# Mutations in a minibinder against the CED-3 CARD domain

The binder covered a largely polar surface on the CARD domain of cell death protein 3 (CED-3) from *Caenorhabditis remanei*. This surface brought together the target's N-terminus, a helical patch bearing aspartate and asparagine, and a pair of arginines leading into a short loop.

Target sequence: MRQDRRNLLERNILVFSNKLQSEQILEVLIAKQILNADNGDVINSCRTERDKRKEIVKAVQRRGDVAFDAFYDALRDTGHHELAAVLEPL

Starting binder sequence: SERDEAVEALLQLYATNGGGLEDYKEEYGVTEEDLRAVAERFAPEIARAYRERGVSGLIRFADRNYDLIRAELIARAKARAARRARRSQ

All structures and changes in binding came from a computational model that assessed predicted interfaces; none was measured. Every mutation was made in the binder, and each candidate was built on, and compared with, the best design so far.

## 1. G20T, Y28Q and Y66Q

Binder G20 and Y28 grazed target G64 and Q3, respectively, while Y66 hydrogen-bonded to target R6 and lay against R6 and R62. With G20T, Y28Q and Y66Q, predicted binding was about the same, and the starting design was retained. In a shifted pose, Q66 kept the bond to R6 and reached the backbone of target K58 and R62, perhaps compensating for the missing ring.

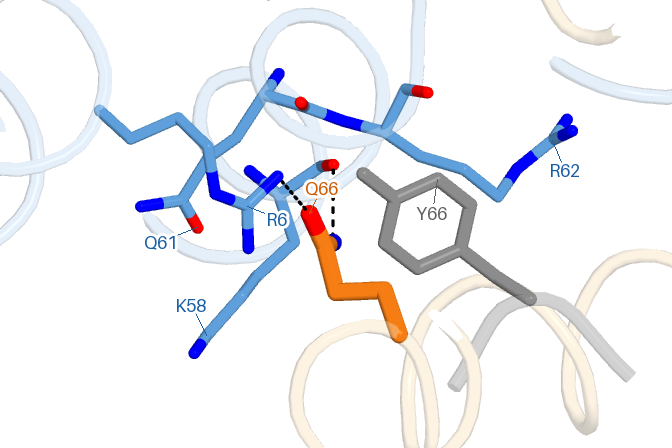
Y66Q near target R6, K58, Q61 and R62, with the old side chain gray, the new one orange and target residues blue. These views use one predicted model apiece and draw its polar contacts as dashes; the text follows the consensus of the predictions, so the two can differ.

## 2. G18H and D63Y

G18H replaced a loop glycine whose backbone bonded to target G64, and D63Y replaced a helix 4 aspartate that bonded to target N39 and formed salt bridges with R62 and R63. The candidate was less likely to bind, by the model, and was dropped. No reliable pose emerged; losing the acid beside the arginines was one plausible cause.

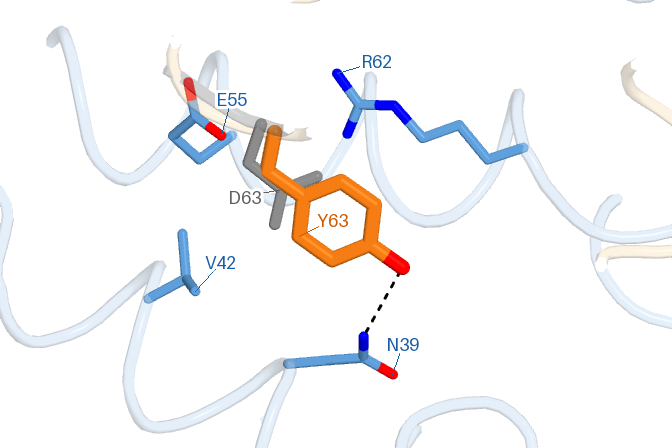
D63Y with target N39, V42, E55 and R62, the old binder overlaid on the new pose.

## 3. G20D and D23E

G20D altered the loop glycine that brushed target G64. D23E lengthened a helix 2 acid that hydrogen-bonded to the backbone of target M1 and D65. The pair was predicted to bind more weakly and was set aside. The model could not place the binder with confidence, so contacts offered no explanation.

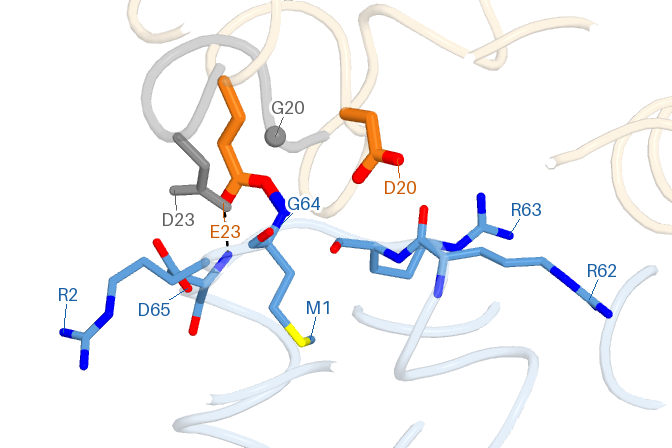
D23E and G20D with target M1, R2 and R62 to D65.

## 4. G18F and E26R

G18F put an aromatic ring on the glycine bonded to target G64, while E26R reversed a helix 2 charge that had no stable target contact. This candidate was predicted to bind more tightly and became the best design so far. F18 rested against target R63, and R26 only skimmed target D65. Aromatic rings pack well against arginine, which may have helped, although neither mutation was tested alone.

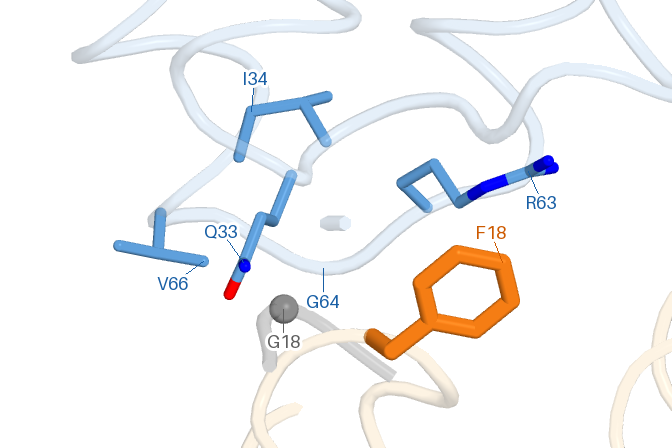
G18F with target Q33, I34, R63, G64 and V66.

## 5. T16Q, D23S and V38I

D23S shortened the acid bonded to the backbone of target M1 and D65; T16Q and V38I changed loop and helix 3 residues without lasting target contacts. Predicted binding hardly moved, and none was kept. S23 bonded only to M1. Any relief of repulsion from D65 may have been offset by lost contacts, including the bond from binder R70 to target Q3.

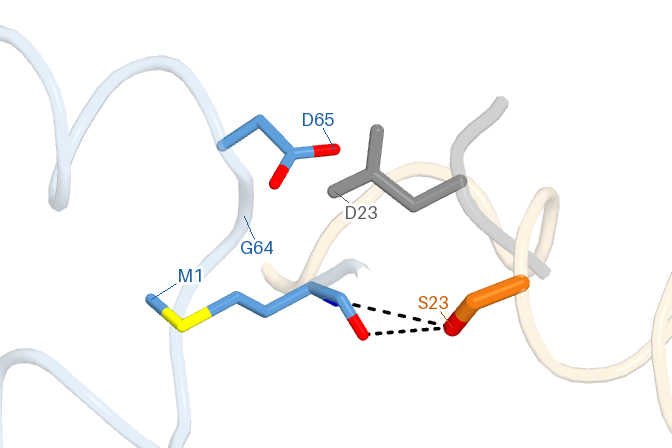
D23S with target M1, G64 and D65.

## 6. R60N and A82R

R60N and A82R both lay in helix 4, where R60 grazed target D38 and A82 had no steady partner. The model found this candidate about as likely to bind, so it was not adopted. The pose shifted, and N60 remained marginal. Binder F18 gained backbone hydrogen bonds while D23 and E27 lost bonds, possibly an even trade.

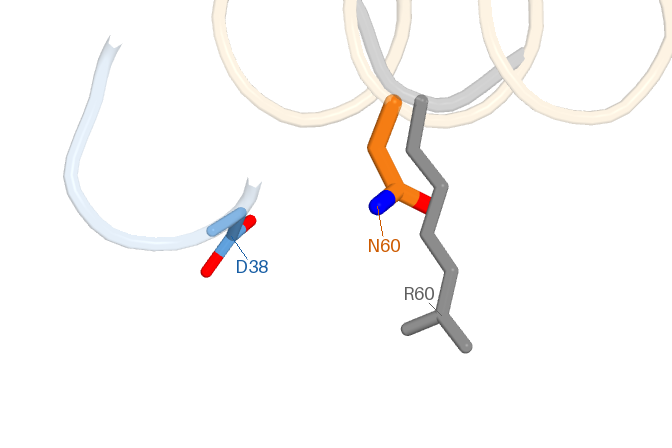
R60N with target D38.

## 7. D23S and A62S

D23S again removed the acid beside target M1 and D65, now alongside A62S at a noncontacting helix 4 position. Tighter binding was predicted, and both mutations were carried forward. S23 held on to M1, binder N17 gained bonds to the backbone of target G64 and A67, and F18 reached target I34. Better seating of the loop may explain the gain, which could not be assigned to D23S alone, particularly given candidate 5.

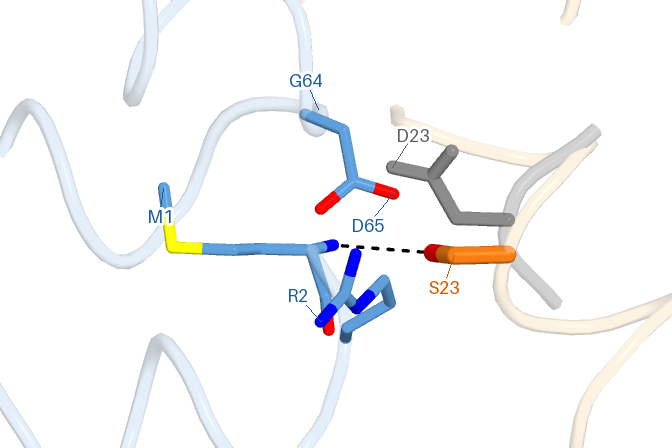
D23S with target M1, R2, G64 and D65.

## 8. N17Y and I59N

N17Y replaced the loop asparagine bonded to target G64 and A67, and I59N replaced a helix 4 isoleucine lying against target N36. The candidate was predicted to bind more weakly and was discarded. Y17 made no stable contact, and binder F18 lost target I34 and L35. New bonds from N59 to target N39 and R63 apparently did not make up for the loosened loop.

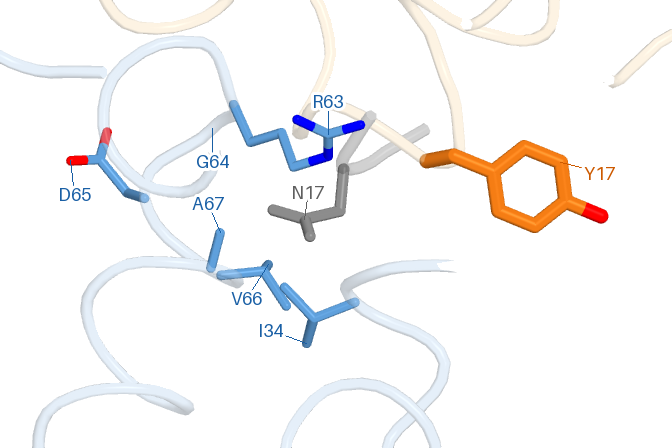
N17Y with target I34 and R63 to A67.

## 9. F18E and S23W

F18E put an acid in place of the ring nestled against target Q33, I34, L35 and R63, while S23W enlarged the serine bonded to target M1. By the model, binding was far less likely, and neither mutation was kept. The pose was uncertain, but lost loop packing or crowding at the target's N-terminus could have contributed.

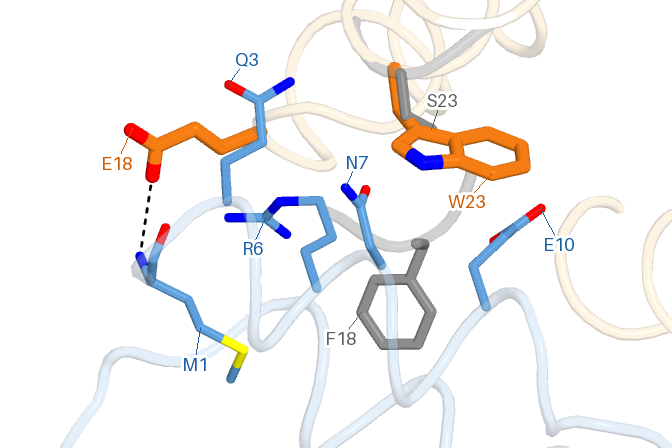
F18E and S23W with target M1, Q3, R6, N7 and E10, the old binder overlaid on the new pose.

## 10. G20N, D63Y and Y66Q

G20N changed the glycine near target G64, D63Y removed the acid paired with target R62 and R63, and Y66Q removed the ring against target R6 and R62. This combination was predicted to bind far more weakly and was rejected. It had no dependable pose. Because Y66Q was tolerated in candidate 1 and D63Y also appeared in candidate 2, suspicion fell mainly on the lost salt bridges.

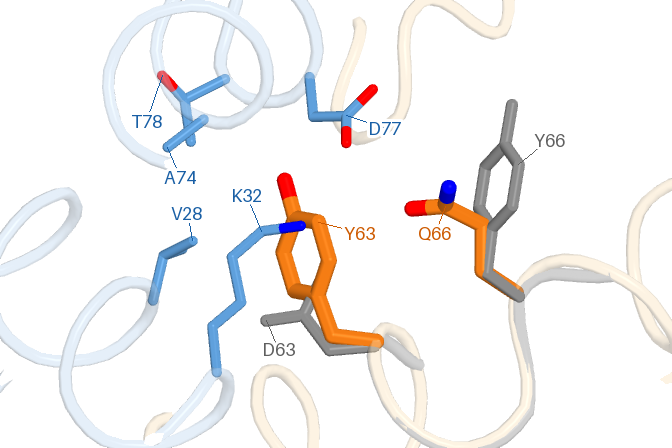
D63Y and Y66Q with target V28, K32, A74, D77 and T78, the old binder overlaid on the new pose.

## 11. Y66E and R70Q

Y66E and R70Q altered successive turns of helix 4, where Y66 touched target R6 and R62, and R70 touched R6 and bonded to target Q3. The model judged the candidate much less likely to bind, and it was dropped. No trustworthy pose was found. Although the charge change might seem to suit an arginine-rich surface, the original packing may have mattered more.

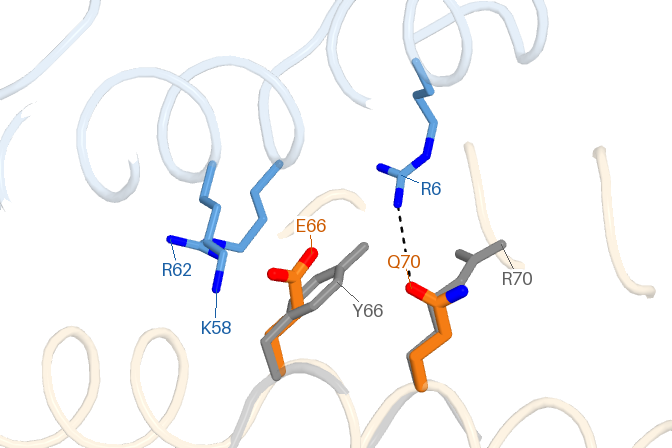
Y66E and R70Q with target R6, K58 and R62, the old binder overlaid on the new pose.

## 12. N17L, F18E and D63T

N17L, F18E and D63T replaced, respectively, the amide bonded to target G64 and A67, the ring against target Q33 to L35 and R63, and the acid bridging target R62 and R63. Much weaker binding was predicted, and the best design so far stood. The binder could not be placed reliably, perhaps because hydrogen bonding, packing and charge pairing were disturbed together.

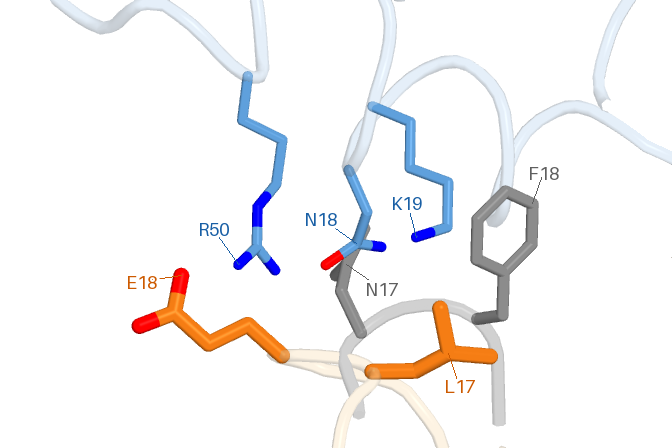
F18E and N17L with target N18, K19 and R50, the old binder overlaid on the new pose.

## 13. F18E, S23D and R70Y

F18E removed the same loop ring, S23D restored the original acid beside target M1, and R70Y replaced the arginine touching target Q3 and R6. The candidate was predicted to bind far more weakly and was not retained. In a shifted pose, E18 formed salt bridges with target R62 and R63, but Y70 had no steady contact and binder N17 lost its bonds to target G64 and A67. The added charge pairs seemingly could not replace those interactions.

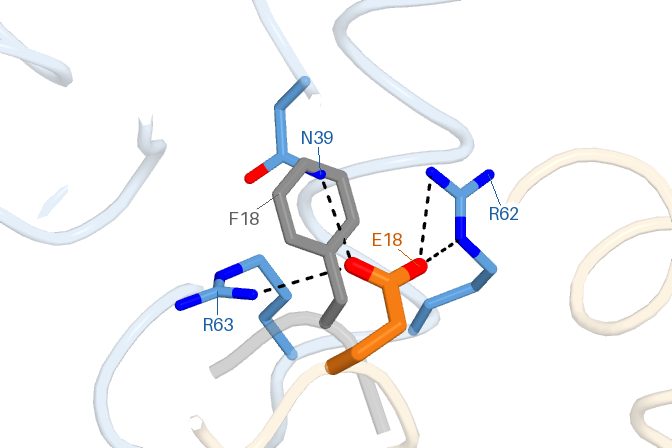
F18E with target N39, R62 and R63, the old binder overlaid on the new pose.

## 14. S23E, R53S and A82E

S23E lengthened the residue bonded to target M1, R53S removed a helix 3 salt bridge to target D38, and A82E changed a noncontacting position. The model predicted tighter binding, making this the best design so far. E23 bonded to the backbone of target M1 and D65 despite the nearby like charge, and binder R60 took over the salt bridge to D38. Binder F18 gained a backbone bond to target G64 but lost I34, and N17 lost its side-chain bonds. The gains presumably outweighed the losses, though no mutation was isolated.

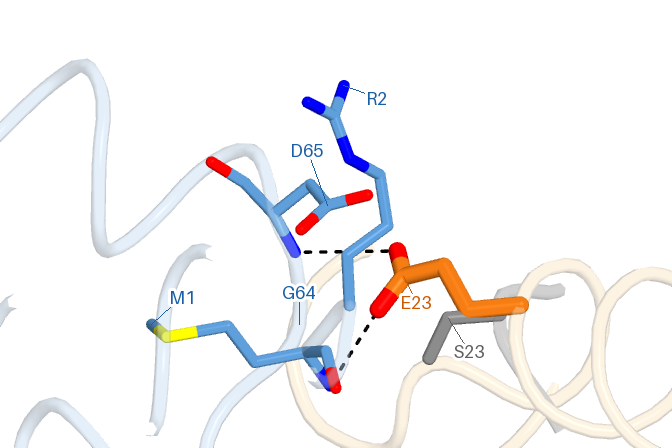
S23E with target M1, R2, G64 and D65.

## 15. S53R and V55K

S53R and V55K added positive charges where neither old residue had a stable target contact. Predicted binding was essentially unchanged, and both were left out. R53 regained its salt bridge to target D38, K55 found no partner, and helix 2 lost some contacts with the target's N-terminus. Restoring that bridge appeared to offer little net benefit.

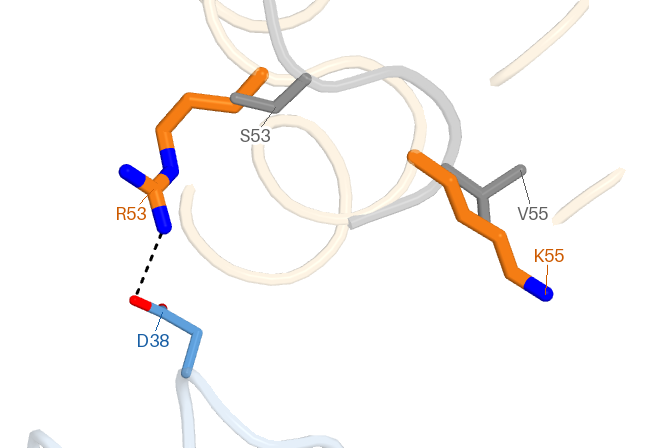
S53R and V55K with target D38.

## 16. E23H and R60H

E23H replaced the acid bonded to target M1 and D65, and R60H replaced the arginine paired with target D38. The candidate was far less likely to bind, by the model, and was discarded. Its pose was unresolved. Histidine, being mostly neutral, may have sustained neither interaction.

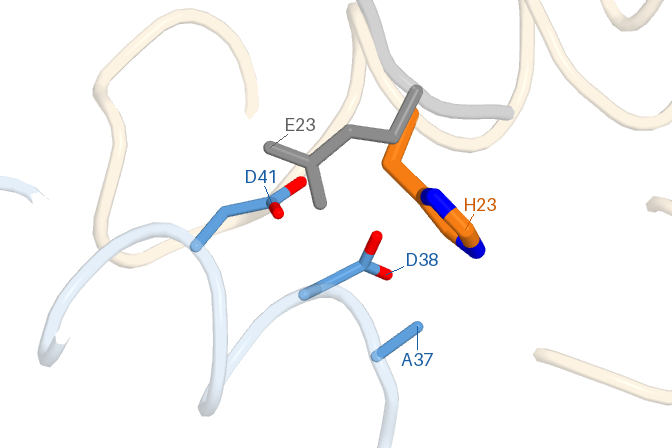
E23H with target A37, D38 and D41, the old binder overlaid on the new pose.

## Final design and target preferences

Candidate 14 was the best overall, differing from the start by G18F, D23E, E26R, R53S, A62S and A82E. It was predicted to bind far more tightly than the starting design, with moderate confidence in the modelled interface.

Final binder sequence: SERDEAVEALLQLYATNFGGLEEYKREYGVTEEDLRAVAERFAPEIARAYRESGVSGLIRFSDRNYDLIRAELIARAKARAERRARRSQ

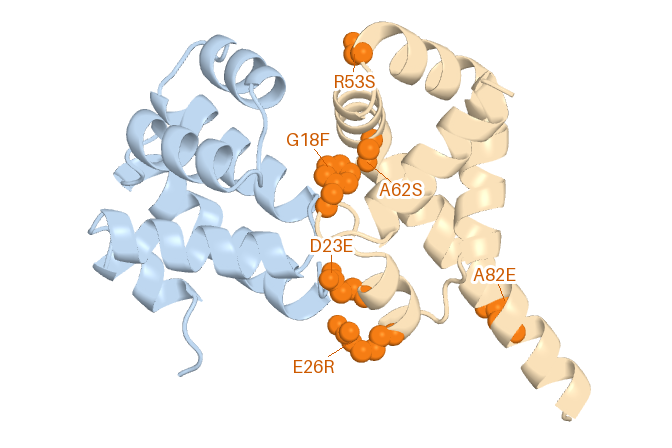
The final complex, with the target pale blue, the binder pale orange and side chains that differ from the start as orange spheres.

Because mutations came in groups, preferences at single positions remained inferences. In the binder loop, the predictions favored asparagine at 17 beside the backbone of target G64, and phenylalanine at 18 against target R63. In helix 2, they favored glutamate or serine at 23 to bond to the backbone of target M1, with E27 and Y28 engaging target Q3. In helix 4, they favored aspartate at 63 for target R62 and R63, Y66 and R70 against target R6, and an arginine for target D38, supplied by position 60 or by 53 in helix 3.

The predictions disfavored combinations that put an acid at binder position 18 or 20, tyrosine or leucine at 17, or tryptophan or histidine at 23, as well as those that removed binder D63 or R70.